# Shaping an antibody against NADPH-dependent 7-cyano-7-deazaguanine reductase

The antibody Fv studied here covers a patch of loops, flanked by strands and helices, on NADPH-dependent 7-cyano-7-deazaguanine reductase from Chlorobium luteolum.

Target sequence: MKQEILEVFDNTYPDRDYTIEIVNPEFTSVCPKTGLPDFGTITVSYIPDKTCIELKSLKYYFLEFRNAGIFYENVTNRILDDLVAVSSPRSMTVRTEWKARGGITETVTVSHNASA

Starting design: VH: EVQLLESGGGLVQPGGSLRLSCAASGFNVIDSYMSWVRQAPGKGLEWVSSIIWDLGLIYYADSVKGRFTISRDNSKNTLYLQMNSLRAEDTAVYYCARSGGYDDDDVSGGYVWGQGTTVTVSS VL: QAVLTQPASLSASPGASASLTCTLRSGIDVDWLNIYWYQQKPGSPPQYLLRYFSDSIKQQGSGVPSRFSGSKDASANAGILLISGLQSEDEADYYCMILYDLGWVFGGGTKLTVL

Modelled complex:
């Protein structure tokens, strides 16, 4: 499974909230309906708790989707769920922006907040 | 009616060059996912190159990178394959194939094929 | 190891069914992929038959009889082309294909003989 690629490292400043924003402008997956490639930008914005997401592993995690048939809405939710599962952040938002196909663009946003 | 007509094949010596053409009708090449696929005598199908609609995204098989160039001419509605530094292993029938455009009902993977044009690379 | 593996040949009787397999290399999961199928007769270009992603996401090629159908066998990591009610005209080479790393990858092809 793609989640097992992800690595984390210790947050050395757990006593304050700070926001980490990660942008991948070169994301790609495959539309299950048409079999055609989809191109998008992924933005991950989170407040770490005990761990931070390691960026080299995140790059390879995103690359694993390049051949995966998955709808925009499903990939956005899957990325949130996988990142939450490995890093247990205080909060996280995943936003995906998809390039025009016939002049239509789509943005999907999904968020997670940990219980206190 | 969607049709594809390849031309430009022939006999060429190793190290030589050829340009293949694929004249299209019934659709616009610039709005389409277009591919070249080849088949050596008695062998299976091998993908060569693709160009994806007006974004101009271009991909090549490793065996042809740096030697072959896919292109198109919107005014002539024609796909091209410029083949340089030809080798004996490039000998094949070369097919032009259309996948979909970006319209909903189109399909990835070549669903319309031309008749092919034969390239022979021989000393 | 080849990305897609097809048996080189298969024989079946008229009126019977043939099940053609397209096995993906370990590390490539068939569940995430459209599997495309093509028929090729001697001296002719390939013809698109169908593609299969799932029972709810699939497409038959224009003019392709319904006796041609696609499926997947997840335990074998394989795409399946089923041809039922075999006719002599079904004797041909059959290729599977996947889109992989934005290129096309074909299987080696299966020669179907209808005895």
């Amino acid at each position: 499974m793609k989640q097992e690629i992800l690595e984390v490292f210790d947050n050395t400043y757990p006593d304050r909230d700070y926001t980490i924003e990660i942008v991948n402008p070169e994301f790609t997956s495959v539309c299950p309906k048409t079999g055609l490639p989809d191109f998008g930008t992924i933005t991950v914005s989170y407040i770490p708790d005990k761990t931070c997401i390691e960026l080299k592993s995140l790059k390879y995690y995103f690359l694993e989707f390049r051949n995966a048939g998955i709808f925009y809405e499903n990939v956005t939710n899957r990325i949130l769920d996988d990142l939450v599962a490995v890093s247990s952040p205080r909060s996280m938002t995943v936003r995906t922006e998809w390039k025009a196909r016939g002049g239509i663009t789509e943005t999907v946003t999904v968020s997670h907040n940990a219980s206190a | 009616e969607v049709q594809l007509l390849e031309s430009g094949g022939g006999l060429v010596q190793p190290g030589g060059s050829l340009r293949l053409s694929c004249a299209a009708s019934g659709f616009n090449v610039i709005d389409s996912y277009m591919s070249w696929v080849r088949q050596a005598p008695g062998k299976g199908l091998e993908w060569v190159s693709s160009i994806i609609w007006d974004l101009g995204l271009i991909y090549y098989a490793d065996s042809v990178k740096g030697r072959f160039t896919i292109s198109r001419d919107n005014s002539k509605n024609t796909l091209y394959l410029q083949m340089n530094s030809l080798r004996a292993e490039d000998t094949a029938v070369y097919y032009c194939a259309r996948s979909g455009g970006y319209d909903d009902d189109d399909v990835s993977g070549g669903y319309v094929w031309g008749q092919g044009t034969t390239v022979t690379v021989s000393s | 190891q080849a990305v897609l593996t097809q048996p080189a040949s298969l024989s079946a009787s008229p009126g019977a069914s043939a099940s053609l397999t397209c096995t993906l290399r370990s590390g490539i999961d068939v569940d995430w992929l459209n599997i495309y199928w093509y028929q090729q007769k001697p001296g002719s270009p390939p013809q698109y038959l169908l593609r299969y992603f799932s029972d709810s996401i699939k497409q038959q090629g224009s003019g392709v009889p319904s006796r041609f159908s696609g499926s997947k066998d997840a335990s074998a990591n394989a795409g399946i082309l089923l041809i039922s009610g075999l006719q002599s005209e079904d004797e041909a080479d059959y290729y599977c294909m996947i889109l992989y790393d934005l290129g096309w990858v074909f299987g080696g092809g299966t020669k179907l003989t209808v005895l």

Residues are numbered sequentially along each chain, not by an antibody scheme. All structures and binding changes are computed predictions rather than observations. Each design is built from and compared with the working design, the best so far.

## Around the target's Pro32–Leu36 segment

Problem: Does light-chain Asn34→His increase or decrease predicted binding, or leave it unchanged?

Solution: It decreases it. Asn34, in CDR-L1, hydrogen-bonds to the backbone of target Pro32. The bulkier histidine ring may fit that spot poorly, but it cannot be placed reliably, so the cause is uncertain.

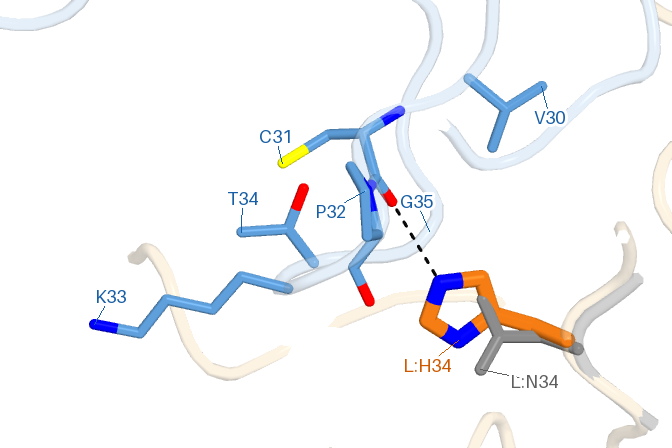
Light-chain Asn34→His, with the old side chain gray, the new one orange and target residues Val30 through Gly35 blue. These views use one predicted model apiece and draw its polar contacts as dashes; some don't hold up in repeat predictions, and the text doesn't count them.

Problem: Is the light-chain Ile57→Met variant modelled as a tighter or looser binder than the working design?

Solution: Neither; predicted affinity is similar. Both hydrophobic side chains reach from CDR-L2 to target Pro32, Lys33 and Phe71, suggesting that either shape serves. Ile57 stays.

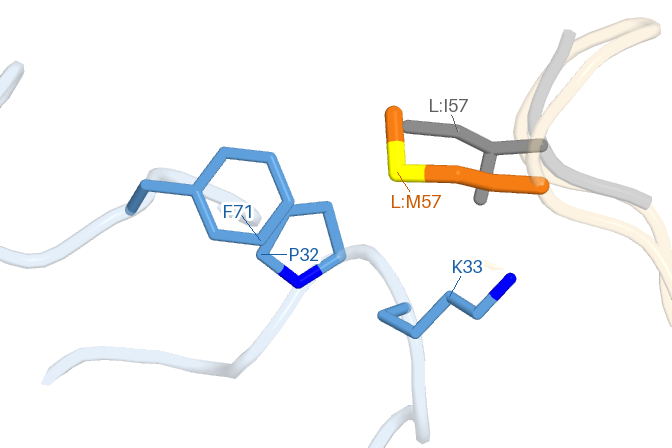
Light-chain Ile57→Met beside target Pro32, Lys33 and Phe71.

Problem: Would heavy-chain Ser108→Phe be preferred for engaging the target?

Solution: No; predicted binding is about equal. This CDR-H3 position keeps its backbone hydrogen bond with target Thr34. Phenylalanine gives up serine's bond to the target's Gly35 backbone but extends its packing to Leu36, perhaps an even trade.

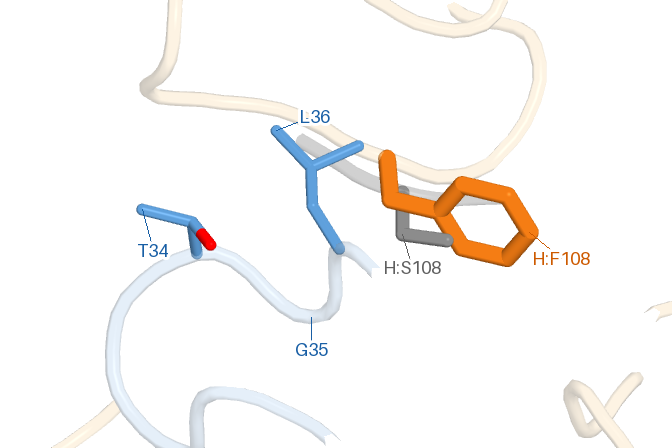
Heavy-chain Ser108→Phe beside target Thr34, Gly35 and Leu36.

Problem: True or false: heavy-chain Asp106→Ser is predicted to outperform the working design.

Solution: False, the two roughly tie. Either residue only grazes target Thr34, so this CDR-H3 charge seems to matter little. The starting sequence remains the working design.

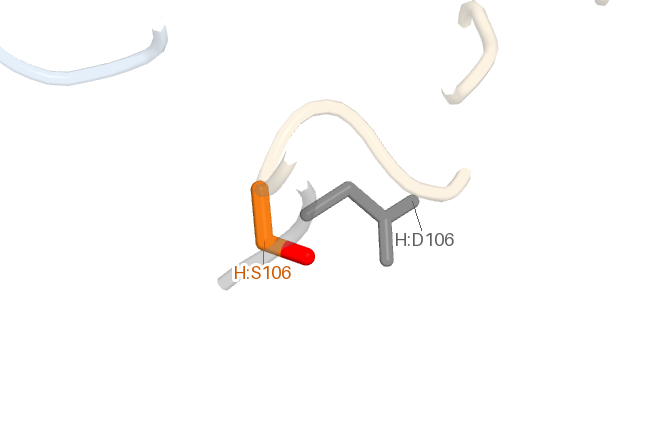
Heavy-chain Asp106→Ser, with no target residue near enough to draw.

## CDR-L1 and the heavy-chain loops

Problem: Classify predicted binding after heavy-chain Leu57→Pro plus light-chain Leu33→Phe as increased, decreased or unchanged.

Solution: Increased, and both substitutions are carried forward. In CDR-H2, Leu57 rests against target Phe39, whereas proline makes no lasting contact. Light-chain Phe33 lies against target Asn67, as leucine does. The binder shifts, bringing heavy-chain Val107 onto target Thr34, while light-chain Trp32 exchanges target Ile70 for Lys2. The gain may come from this repositioning, and neither substitution can be credited alone.

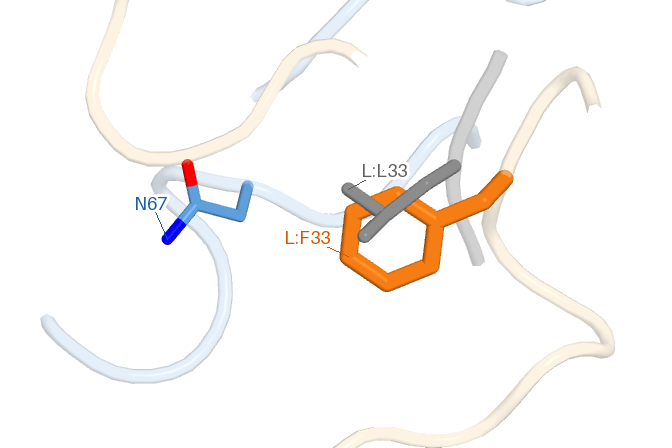
Light-chain Leu33→Phe beside target Asn67.

Problem: Is a design combining heavy-chain Asp105→His and light-chain Trp32→Glu expected to bind more tightly or more loosely?

Solution: More loosely. Trp32 packs against target Lys2, Phe65 and Ala68. Glutamate keeps the Ala68 contact and a backbone hydrogen bond with target Gly69, and forms salt bridges to target Lys2 and Arg78. His105 loses aspartate's faint contact with target Lys33 and Thr34. The binder also moves, breaking heavy-chain Ser108's hydrogen bonds to target Thr34. The salt bridges apparently fail to repay these losses, though the two substitutions' effects cannot be separated.

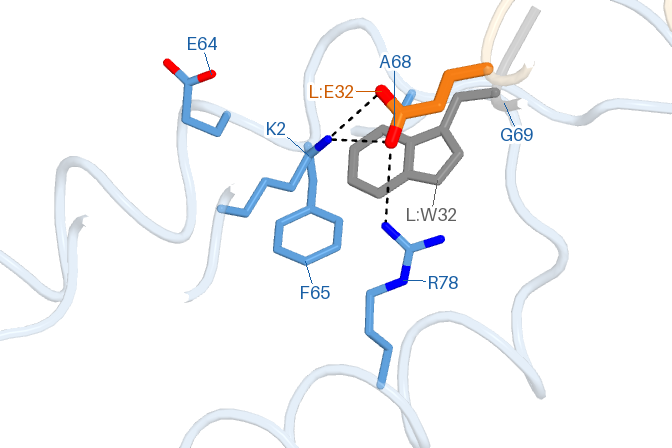
Light-chain Trp32→Glu among target Lys2, Glu64, Phe65, Ala68, Gly69 and Arg78.

## CDR-H3

Problem: Would heavy-chain Ser108→Asp be preferred over the working design?

Solution: Yes, it is predicted to bind slightly better and is kept. Serine hydrogen-bonds with target Thr34 and touches Gly35, while aspartate has no stable partner. As the binder resettles, heavy-chain Tyr33 meets target Pro37, light-chain Trp32 regains target Ile70, and light-chain Tyr36 bonds to the target's Gly35 backbone. The benefit may therefore be indirect.

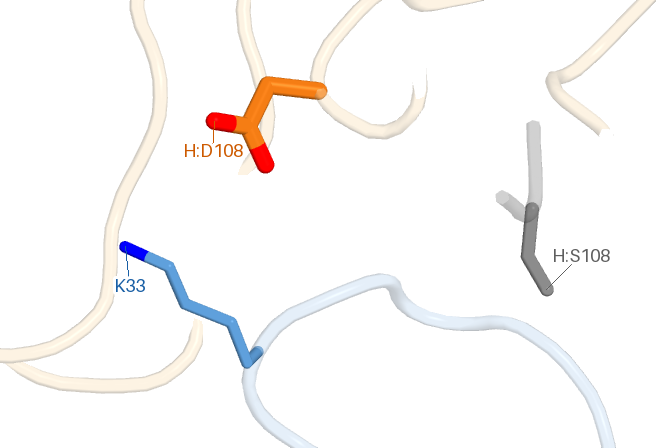
Heavy-chain Ser108→Asp near target Lys33, with the old binder overlaid on the new pose.

Problem: True or false: heavy-chain Ser99→Tyr is expected to outperform the working design.

Solution: True, by a small margin, and Tyr99 joins the working design. Both residues merely brush target Leu36, so the contacts do not explain the gain.

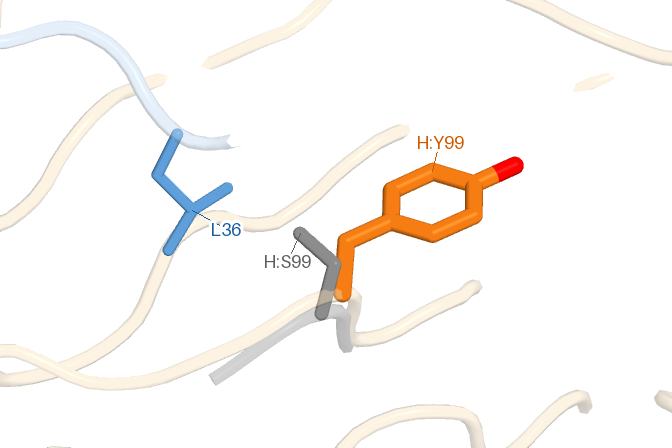
Heavy-chain Ser99→Tyr beside target Leu36.

## The light-chain loops

Problem: Classify the predicted effect of light-chain Phe33→Asn on binding: increased, decreased or unchanged?

Solution: Decreased. The ring lies against target Asn67, which the smaller, polar asparagine hardly reaches. Light-chain Asp101 also loses its salt bridge to target Arg66, and light-chain Leu99 leaves target Pro37. These losses in CDR-L3 may account for the decline.

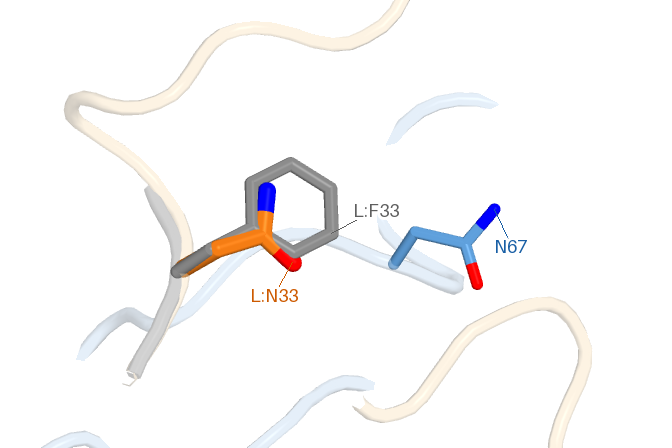
Light-chain Phe33→Asn beside target Asn67.

Problem: Relative to the working design, does light-chain Phe53→Trp give a tighter or looser predicted binder?

Solution: Looser. Phe53, in CDR-L2, touches both target Pro32 and Gly69, but tryptophan keeps only Pro32. The larger ring probably sits less well between the two target loops, and new heavy-chain contacts do not appear to compensate.

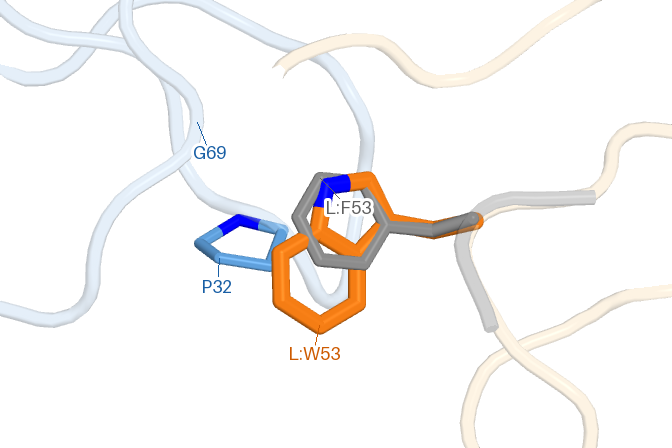
Light-chain Phe53→Trp beside target Pro32 and Gly69.

Problem: Would light-chain Phe33→Thr be preferred for engaging the target?

Solution: No; neither version is predicted to bind better, so Phe33 stays. Like asparagine, threonine scarcely meets target Asn67, but here the CDR-L3 contacts survive. Preserving those may matter more than having a ring at this position.

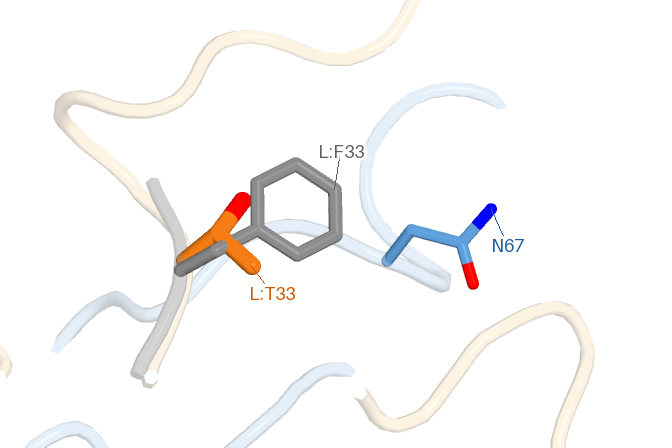
Light-chain Phe33→Thr beside target Asn67.

Problem: True or false: light-chain Trp104→Tyr would beat the working design in computed binding.

Solution: False, they are about level, and Trp104 stays. Tryptophan skims target Gly35 and Leu36, and tyrosine only Leu36. This CDR-L3 position seems to accept either ring because its contact is so slight.

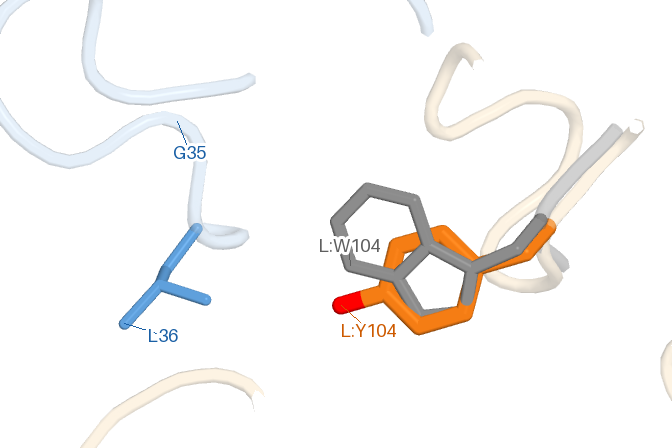
Light-chain Trp104→Tyr beside target Gly35 and Leu36.

Problem: Is predicted binding increased, decreased or unchanged by light-chain Trp32→Gly?

Solution: Decreased. Tryptophan now spreads across target Met1, Ala68, Gly69, Ile70 and Arg78. Glycine retains only the backbone hydrogen bond with Gly69. The decline comes despite added heavy-chain contacts, suggesting that the broad indole surface matters.

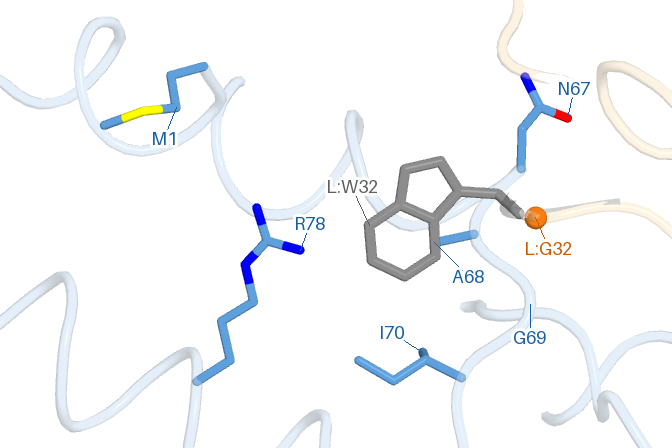
Light-chain Trp32→Gly among target Met1, Asn67, Ala68, Gly69, Ile70 and Arg78.

## The base of CDR-H3

Problem: Is the heavy-chain Tyr99→Leu variant expected to be a tighter or looser binder?

Solution: Neither; modelled affinity is about the same, and Tyr99 stays. Leucine sits more fully against target Leu36, and heavy-chain Ile52 and Trp53 reach target Pro37. However, heavy-chain Tyr33 loses target Leu36, and light-chain Leu99 loses target Val30 and Pro37. The gains and losses plausibly cancel.

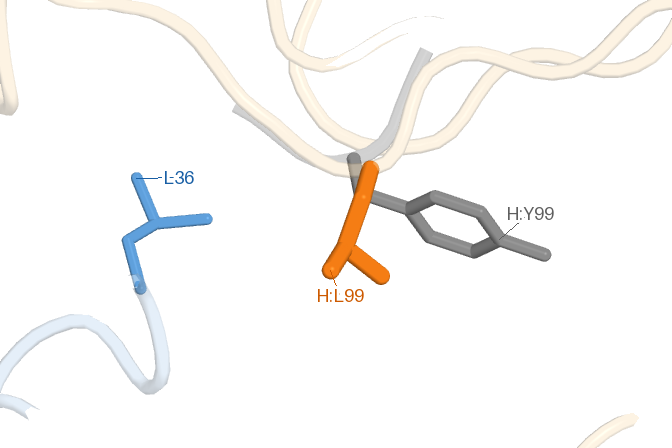
Heavy-chain Tyr99→Leu beside target Leu36.

## The whole interface

The best design carries heavy-chain Leu57→Pro, Ser99→Tyr and Ser108→Asp with light-chain Leu33→Phe. It is predicted to bind far better than the start, with moderate confidence in the modelled interface.

Final design: VH: EVQLLESGGGLVQPGGSLRLSCAASGFNVIDSYMSWVRQAPGKGLEWVSSIIWDLGPIYYADSVKGRFTISRDNSKNTLYLQMNSLRAEDTAVYYCARYGGYDDDDVDGGYVWGQGTTVTVSS VL: QAVLTQPASLSASPGASASLTCTLRSGIDVDWFNIYWYQQKPGSPPQYLLRYFSDSIKQQGSGVPSRFSGSKDASANAGILLISGLQSEDEADYYCMILYDLGWVFGGGTKLTVL

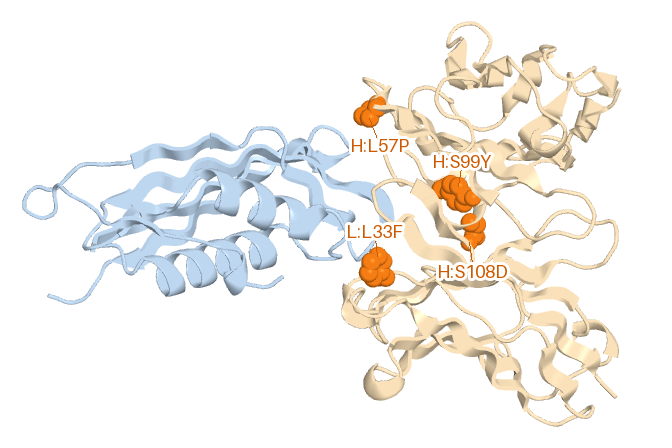
The final complex, with the target pale blue, the binder pale orange and side chains that differ from the start as orange spheres.

The predictions favor an interface carried mainly by the light chain. Light-chain Trp32 supplies a broad aromatic face for the target's Ala68–Ile70 loop. Around target Pro32, the preferred light-chain residues are a compact hydrogen-bond donor at 34, phenylalanine at 53 and a hydrophobic side chain at 57. Light-chain Asp101 offers a negative charge to target Arg66, while light-chain position 33 accepts phenylalanine or threonine.

Heavy-chain Tyr33, Trp53 and Tyr102 provide aromatic cover for target Leu36, Pro37 and Arg101, though no substitution tests them. The predictions lean slightly toward aspartate at heavy-chain 108 and a residue larger than serine at heavy-chain 99, and support heavy-chain Pro57 only as part of a pair. In the light chain, they disfavor removing the Trp32 ring, enlarging Asn34 to histidine or Phe53 to tryptophan, and placing asparagine at 33.